# A minibinder's interface with ThiS

The starting design is a 92-residue minibinder that lies against the thiamine biosynthesis protein ThiS from Bacteroidota, using two helices and its N-terminal loop.

Target sequence: MKIELNNNPETIEGCNNMTIQELIEYKKYSFKLLVVKINGVLIPKTDYSKASVKEGDEVMILHLMSGG

Starting binder sequence: PSIDIRLAAEVVEEMIQQGFSLAIIADFVIEVLEAIYDSGDPAVQRRDLELFRTIRYKAVENAGEKNVDEELVDELKTSFEALAERVLAMHQ

The predicted pose of the binder on its target:
Amino acid sequence: MKIELNNNPETIEGCNNMTIQELIEYKKYSFKLLVVKINGVLIPKTDYSKASVKEGDEVMILHLMSGG
Amino acid sequence: PSIDIRLAAEVVEEMIQQGFSLAIIADFVIEVLEAIYDSGDPAVQRRDLELFRTIRYKAVENAGEKNVDEELVDELKTSFEALAERVLAMHQ
Repeated sequence: MKIELNNNPETIEGCNNMTIQELIEYKKYSFKLLVVKINGVLIPKTDYSKASVKEGDEVMILHLMSGG
Repeated sequence: PSIDIRLAAEVVEEMIQQGFSLAIIADFVIEVLEAIYDSGDPAVQRRDLELFRTIRYKAVENAGEKNVDEELVDELKTSFEALAERVLAMHQ
């Protein structure tokens, strides 16, 4: 599966889709406060386990930390 | 590093524009404020958390009453904007 993740091409082998929760675990993101969008649509935290990305999706996963 | 409260406020506005339920928006705000509160930051106090928990409760209790929903959205926006300004002012 090929997606755009945070404006960078990402190729994920062995799947045709992945939930947001699975993608977070795949990338090993550990931050609690995330902002997630699929194709410009916000995904609330309660939907992470059921909202899926597929081939060609534009995905943004940002965390709410200001640079110190 | 600290929580980006300005980005959080932008997310709340976008949630409203995308038609998220007020309960979901309130849950996001509560999570942000809990993170600030749990870090020991005095800018967020327990009464601030209780305010938004009350808004969430009213949103669920009054689901389907359109005029009440609009008033609660305004209350959430106004209260969160004031809190965000307090957080920013205390970190100057």

The binder's N-terminal loop follows the target's C-terminal tail, where binder S2 and D4 form backbone hydrogen bonds with target S66 and L64. On helix 1, L7 and V11 rest against target L64 and V35, E14 forms a salt bridge with target K37, and Q18 hydrogen-bonds to the backbone of target L42. In the following loop, F20 covers target L42 and P44. Helix 2 sets F28 against target L64, and E31 against target L33 and K45.

All structures and effects on binding described here are computed, not measured. Each mutant is compared with the baseline, the best design up to that point, and replacements always refer to the binder.

## The helices over target L33, V35 and L64

V11T is expected to be a much stronger binder and becomes the baseline. Threonine keeps valine's contact with target V35 and also reaches target L42. Binder L7 gains contact with target V35, while binder E14 leaves target L42. The two side chains are similar in shape and no new hydrogen bond appears, so the gain may reflect how the helix settles.

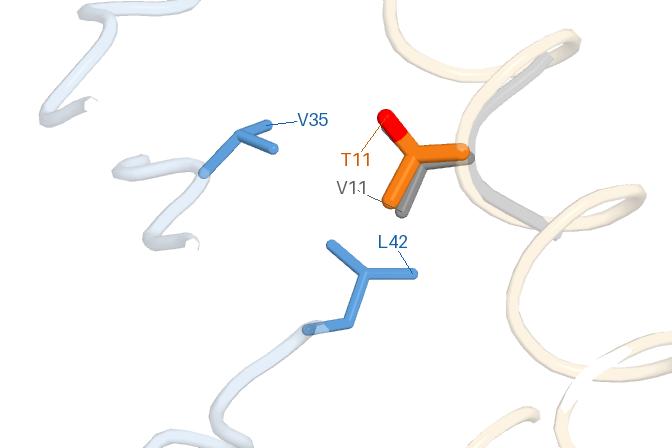
V11T beside target V35 and L42, with the old side chain in gray, the new one in orange and target residues in blue. These views use one predicted model apiece and draw its polar contacts as dashes; the text follows the consensus of the predictions, so the two can differ.

M15L/E31Y is predicted to be very damaging. Leucine sits more closely against target L42 than methionine does. Tyrosine still touches target L33, but gives up glutamate's hydrogen bond to that backbone and its salt bridge with target K45. Binder S2 also loses a bond to target S66. These polar losses are the likely cost, though the replacements are not separated.

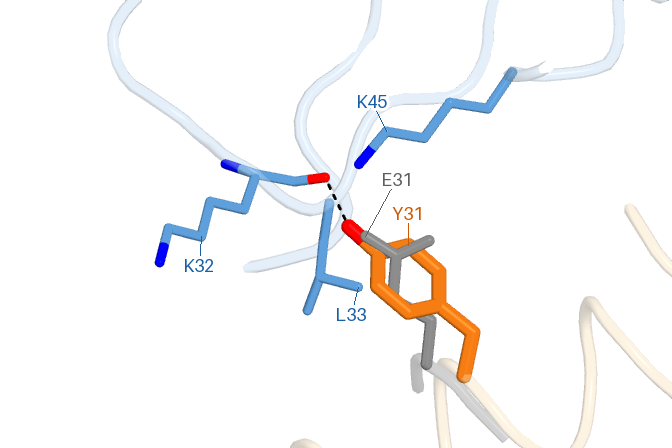
E31Y with target K32, L33 and K45.

A8I is expected to be a far weaker binder. Alanine only grazes target L64, whereas isoleucine presses against it, and binder L7 loses target V35. The branched side chain may prop the helix out of position.

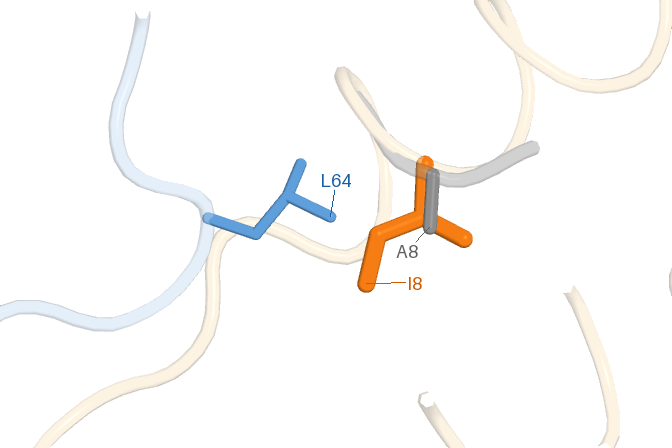
A8I next to target L64.

L7Q/V32I is predicted to be tolerated, with essentially no change, and is not carried forward. Leucine touches target V35, L62 and L64, while glutamine retains only L64. Isoleucine firms up valine's marginal contacts with target L33 and L64, so one change may offset the other.

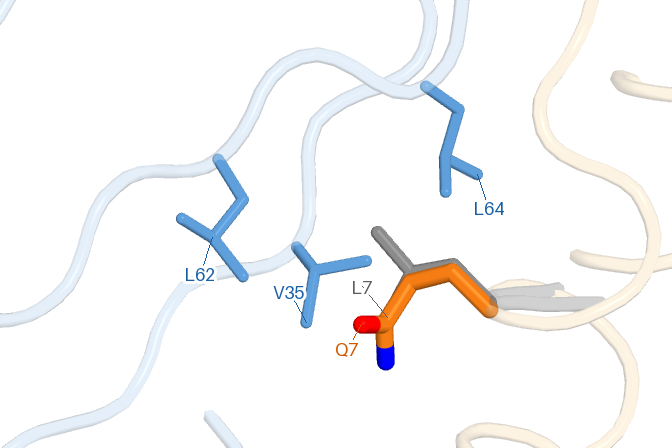
L7Q facing target V35, L62 and L64.

## The N-terminus along the target's tail

P1D/S2H is predicted to be harmful. Proline touches target M65 and G68, but aspartate reaches only M65. Histidine preserves the backbone pairing with target S66 without serine's additional hydrogen bond. Either loss could contribute.

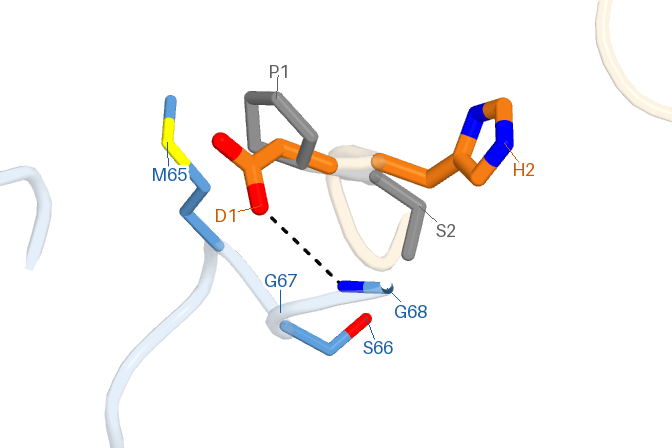
P1D/S2H alongside target M65, S66, G67 and G68.

## Polar side chains and the middle of helix 2

For Q18T/E31V, the prediction is a much weaker binder. Glutamine bonds to the backbone at target G40 and L42, while the shorter threonine makes no lasting contact. Valine stays against target L33 but cannot supply glutamate's hydrogen bond there or its salt bridge to target K45. Binder S2 loses a bond to target S66 too. Both replaced positions probably benefit from a polar group with a long reach.

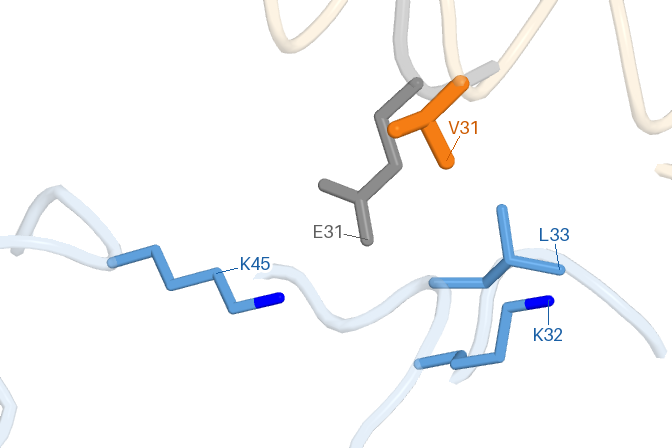
E31V with target K32, L33 and K45.

F28L is predicted to be highly damaging. The phenylalanine ring lies against target L64, which leucine scarcely reaches. On helix 1, T11 loses target L42 and Q18 loses its bond to target G40, suggesting that the ring helps seat both helices.

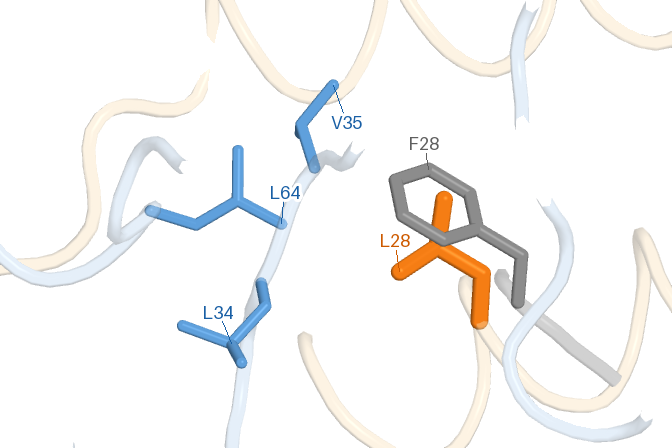
F28L near target L34, V35 and L64.

## The N-terminal loop at target L64 to S66

S2H/L22A is predicted to be advantageous and becomes the baseline. Histidine keeps only the backbone pairing with target S66, and neither leucine nor alanine at binder position 22 has a lasting target contact. The contacts do not explain the gain. Since S2H also occurs in the unfavorable P1D/S2H, the accompanying replacement appears to matter.

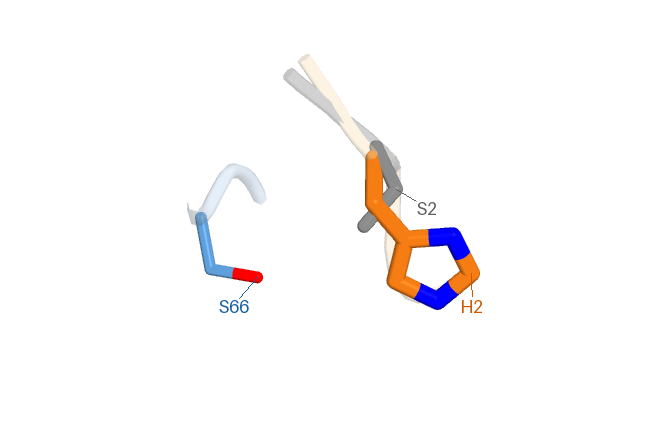
S2H beside target S66.

I3A/D4K is predicted to be very harmful. Alanine loses isoleucine's contact with target M65. Lysine touches target L64 and M65 and bonds to the L64 backbone, but aspartate's backbone-to-backbone pairing is gone. Binder H2 loses its pairing with target S66 as well, and binder P1 and L7 leave target M65 and L62, respectively. The loop seems to slip out of register with the tail.

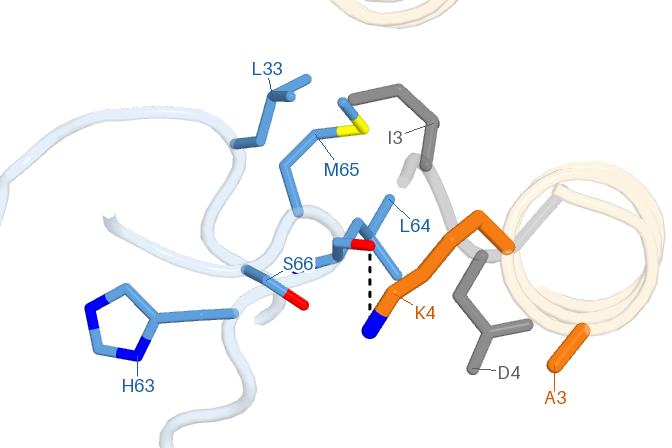
I3A/D4K with target L33, H63, L64, M65 and S66.

## The hydrophobic surface from target P44 to L64

F20Q/F28L is expected to be a much weaker binder. Glutamine keeps phenylalanine's contact with target P44 but not L42, and leucine loses target V35 and most of its contact with L64. Binder T11 also leaves target L42, and binder Q18 loses its bonds to the target backbone. F28L is damaging alone, so the share due to F20Q is unclear.

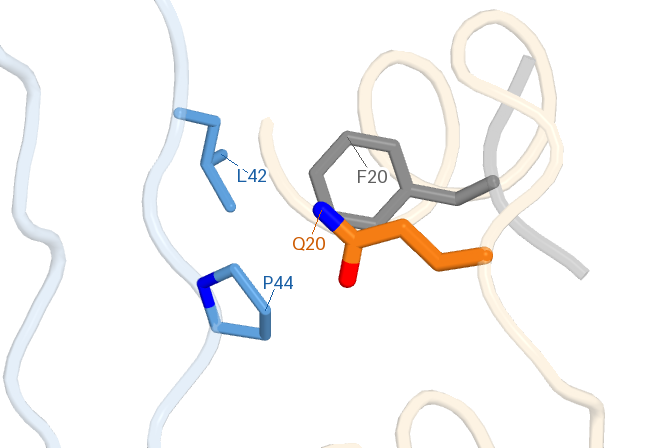
F20Q over target L42 and P44.

L7T/Q18H is predicted to be severely damaging. Threonine retains target L64 but falls short of V35 and L62. Histidine makes no stable contact in place of glutamine's bonds to target G40 and L42. Binder V32 gains contact with target L33, evidently too little to compensate. Because L7Q/V32I tolerates similar losses at position 7, Q18H may be the larger problem.

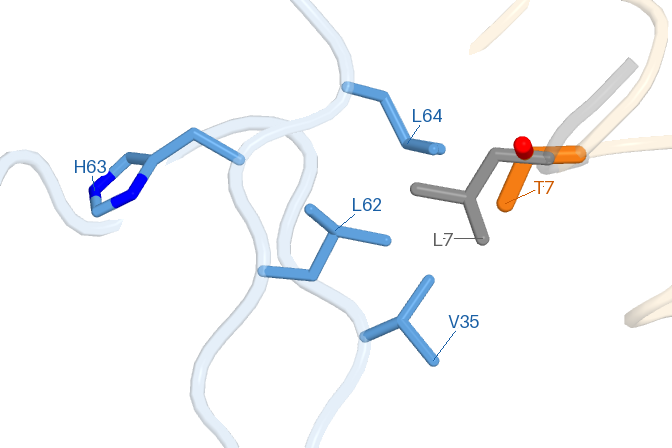
L7T facing target V35, L62, H63 and L64.

With F28G, a far weaker binder is expected. Removing the ring eliminates its contacts with target V35 and L64, probably leaving a gap at the interface. Glycine may also destabilize helix 2.

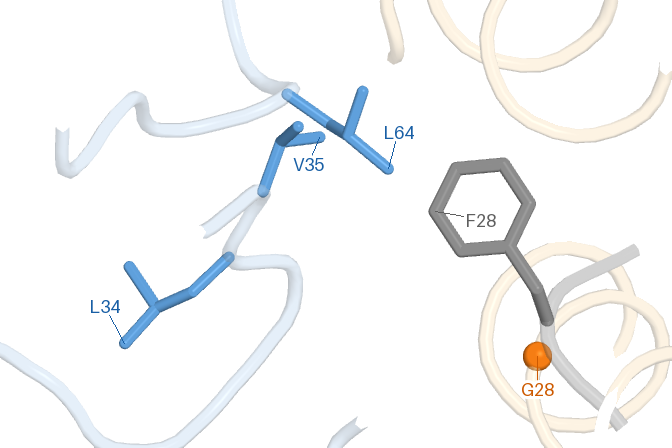
F28G near target L34, V35 and L64.

## The connecting loop at target L42 and P44

A8W/F20Y is predicted to be strongly harmful. Despite its size, tryptophan only brushes target L64, as alanine does. Tyrosine keeps target P44 but trades packing against L42 for a hydrogen bond to its backbone. Along helix 2, I24 gains target P44, while F28 loses target V35, E31 its bond to target L33, and A35 its contact with that same residue. Added bulk at either site may shift the binder.

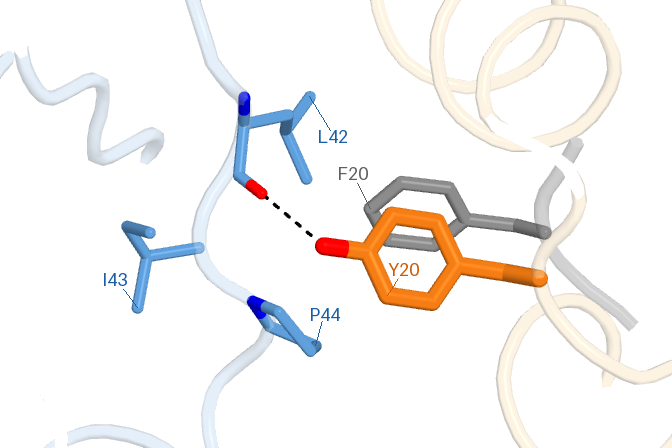
F20Y with target L42, I43 and P44.

F20M/S39L is predicted to be helpful and is carried into the baseline. Methionine covers target L42 and P44 as phenylalanine does, and leucine just reaches target M65, where serine has no lasting contact. Binder H2 gains packing and another hydrogen bond at target S66, and binder E14 regains target L42, although binder Q18 loses its bond to target G40. A flexible hydrophobic side chain may let the interface settle better, but neither replacement can be credited alone.

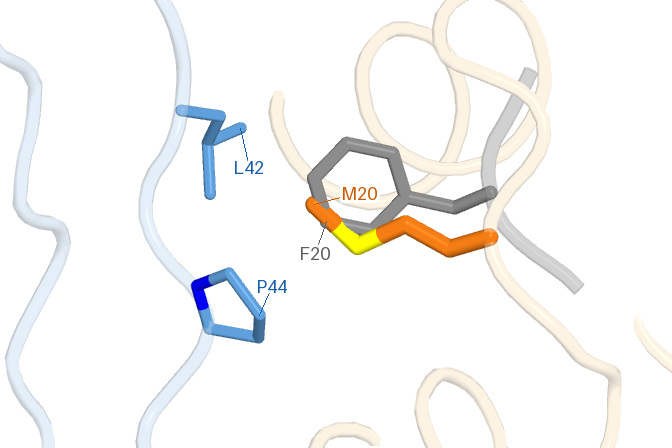
F20M over target L42 and P44.

## The start of helix 1 at target L62 and L64

D4G/L7R is expected to be a much weaker binder. Glycine keeps the backbone bond to target L64 but lacks aspartate's packing there. Arginine touches target L64 without leucine's contacts to V35 and L62. Binder P1 leaves target G68, and binder H2 loses its added contacts with target S66. A looser loop and a charge on a hydrophobic patch are both plausible causes.

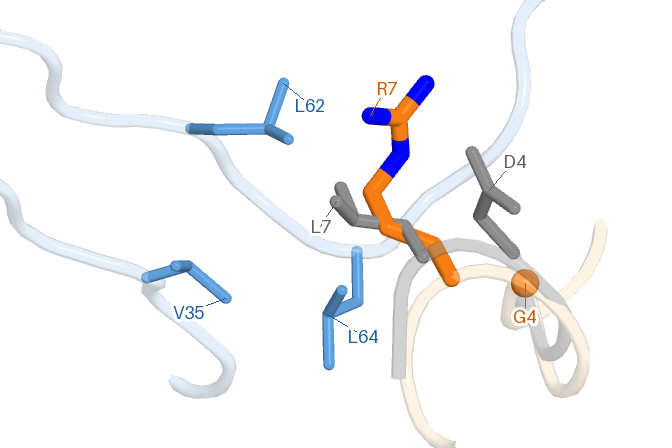
D4G/L7R with target V35, L62 and L64.

L7W/Q18L is predicted to be very damaging. In the baseline, L7 fits against target V35, L62 and L64, while Q18 touches target V41 and L42 and bonds to the latter's backbone. The mutant cannot be placed reliably on the target, so its contacts are unknown. Tryptophan may be too large, and leucine's side chain cannot form glutamine's hydrogen bond.

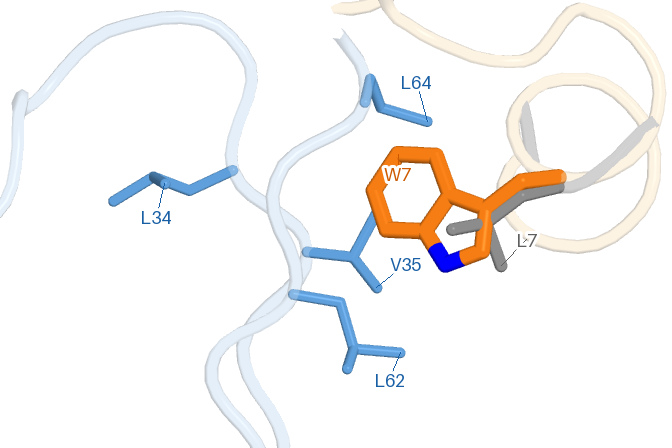
L7W laid onto the baseline's pose, with target L34, V35, L62 and L64.

## The interface as a whole

The best design of the series carries S2H/V11T/F20M/L22A/S39L. It is expected to be a much stronger binder than the starting design, and its interface is modelled with confidence.

Final binder sequence: PHIDIRLAAETVEEMIQQGMSAAIIADFVIEVLEAIYDLGDPAVQRRDLELFRTIRYKAVENAGEKNVDEELVDELKTSFEALAERVLAMHQ

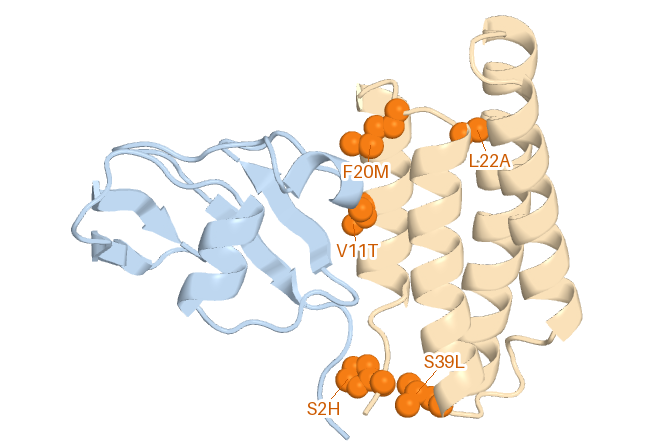
The final complex, with the target in pale blue, the binder in pale orange and side chains that differ from the start as orange spheres.

The predictions favor a binder that closely covers target V35, L42, P44 and L64. That means an aromatic ring at binder position 28, threonine at 11 and a small residue at 8, each supported by a single replacement. Combined replacements suggest a medium hydrophobic side chain such as leucine at 7, and methionine or phenylalanine at 20.

Around this patch, the predictions favor long polar side chains: binder Q18 for the backbone of target L42, and binder E31 for target K45 and the L33 backbone. Binder E14 pairs with target K37, though no mutant tests it. The N-terminal loop does best when positions 2 and 4 keep their backbone pairing with the target's tail and P1 and I3 rest on target M65.

The predictions argue against adding bulk at binder position 8 or shrinking 28. Less directly, they also disfavor charged or oversized residues at 7, losing the polar reach of 18 or 31, and disturbing the loop's pairing with the tail.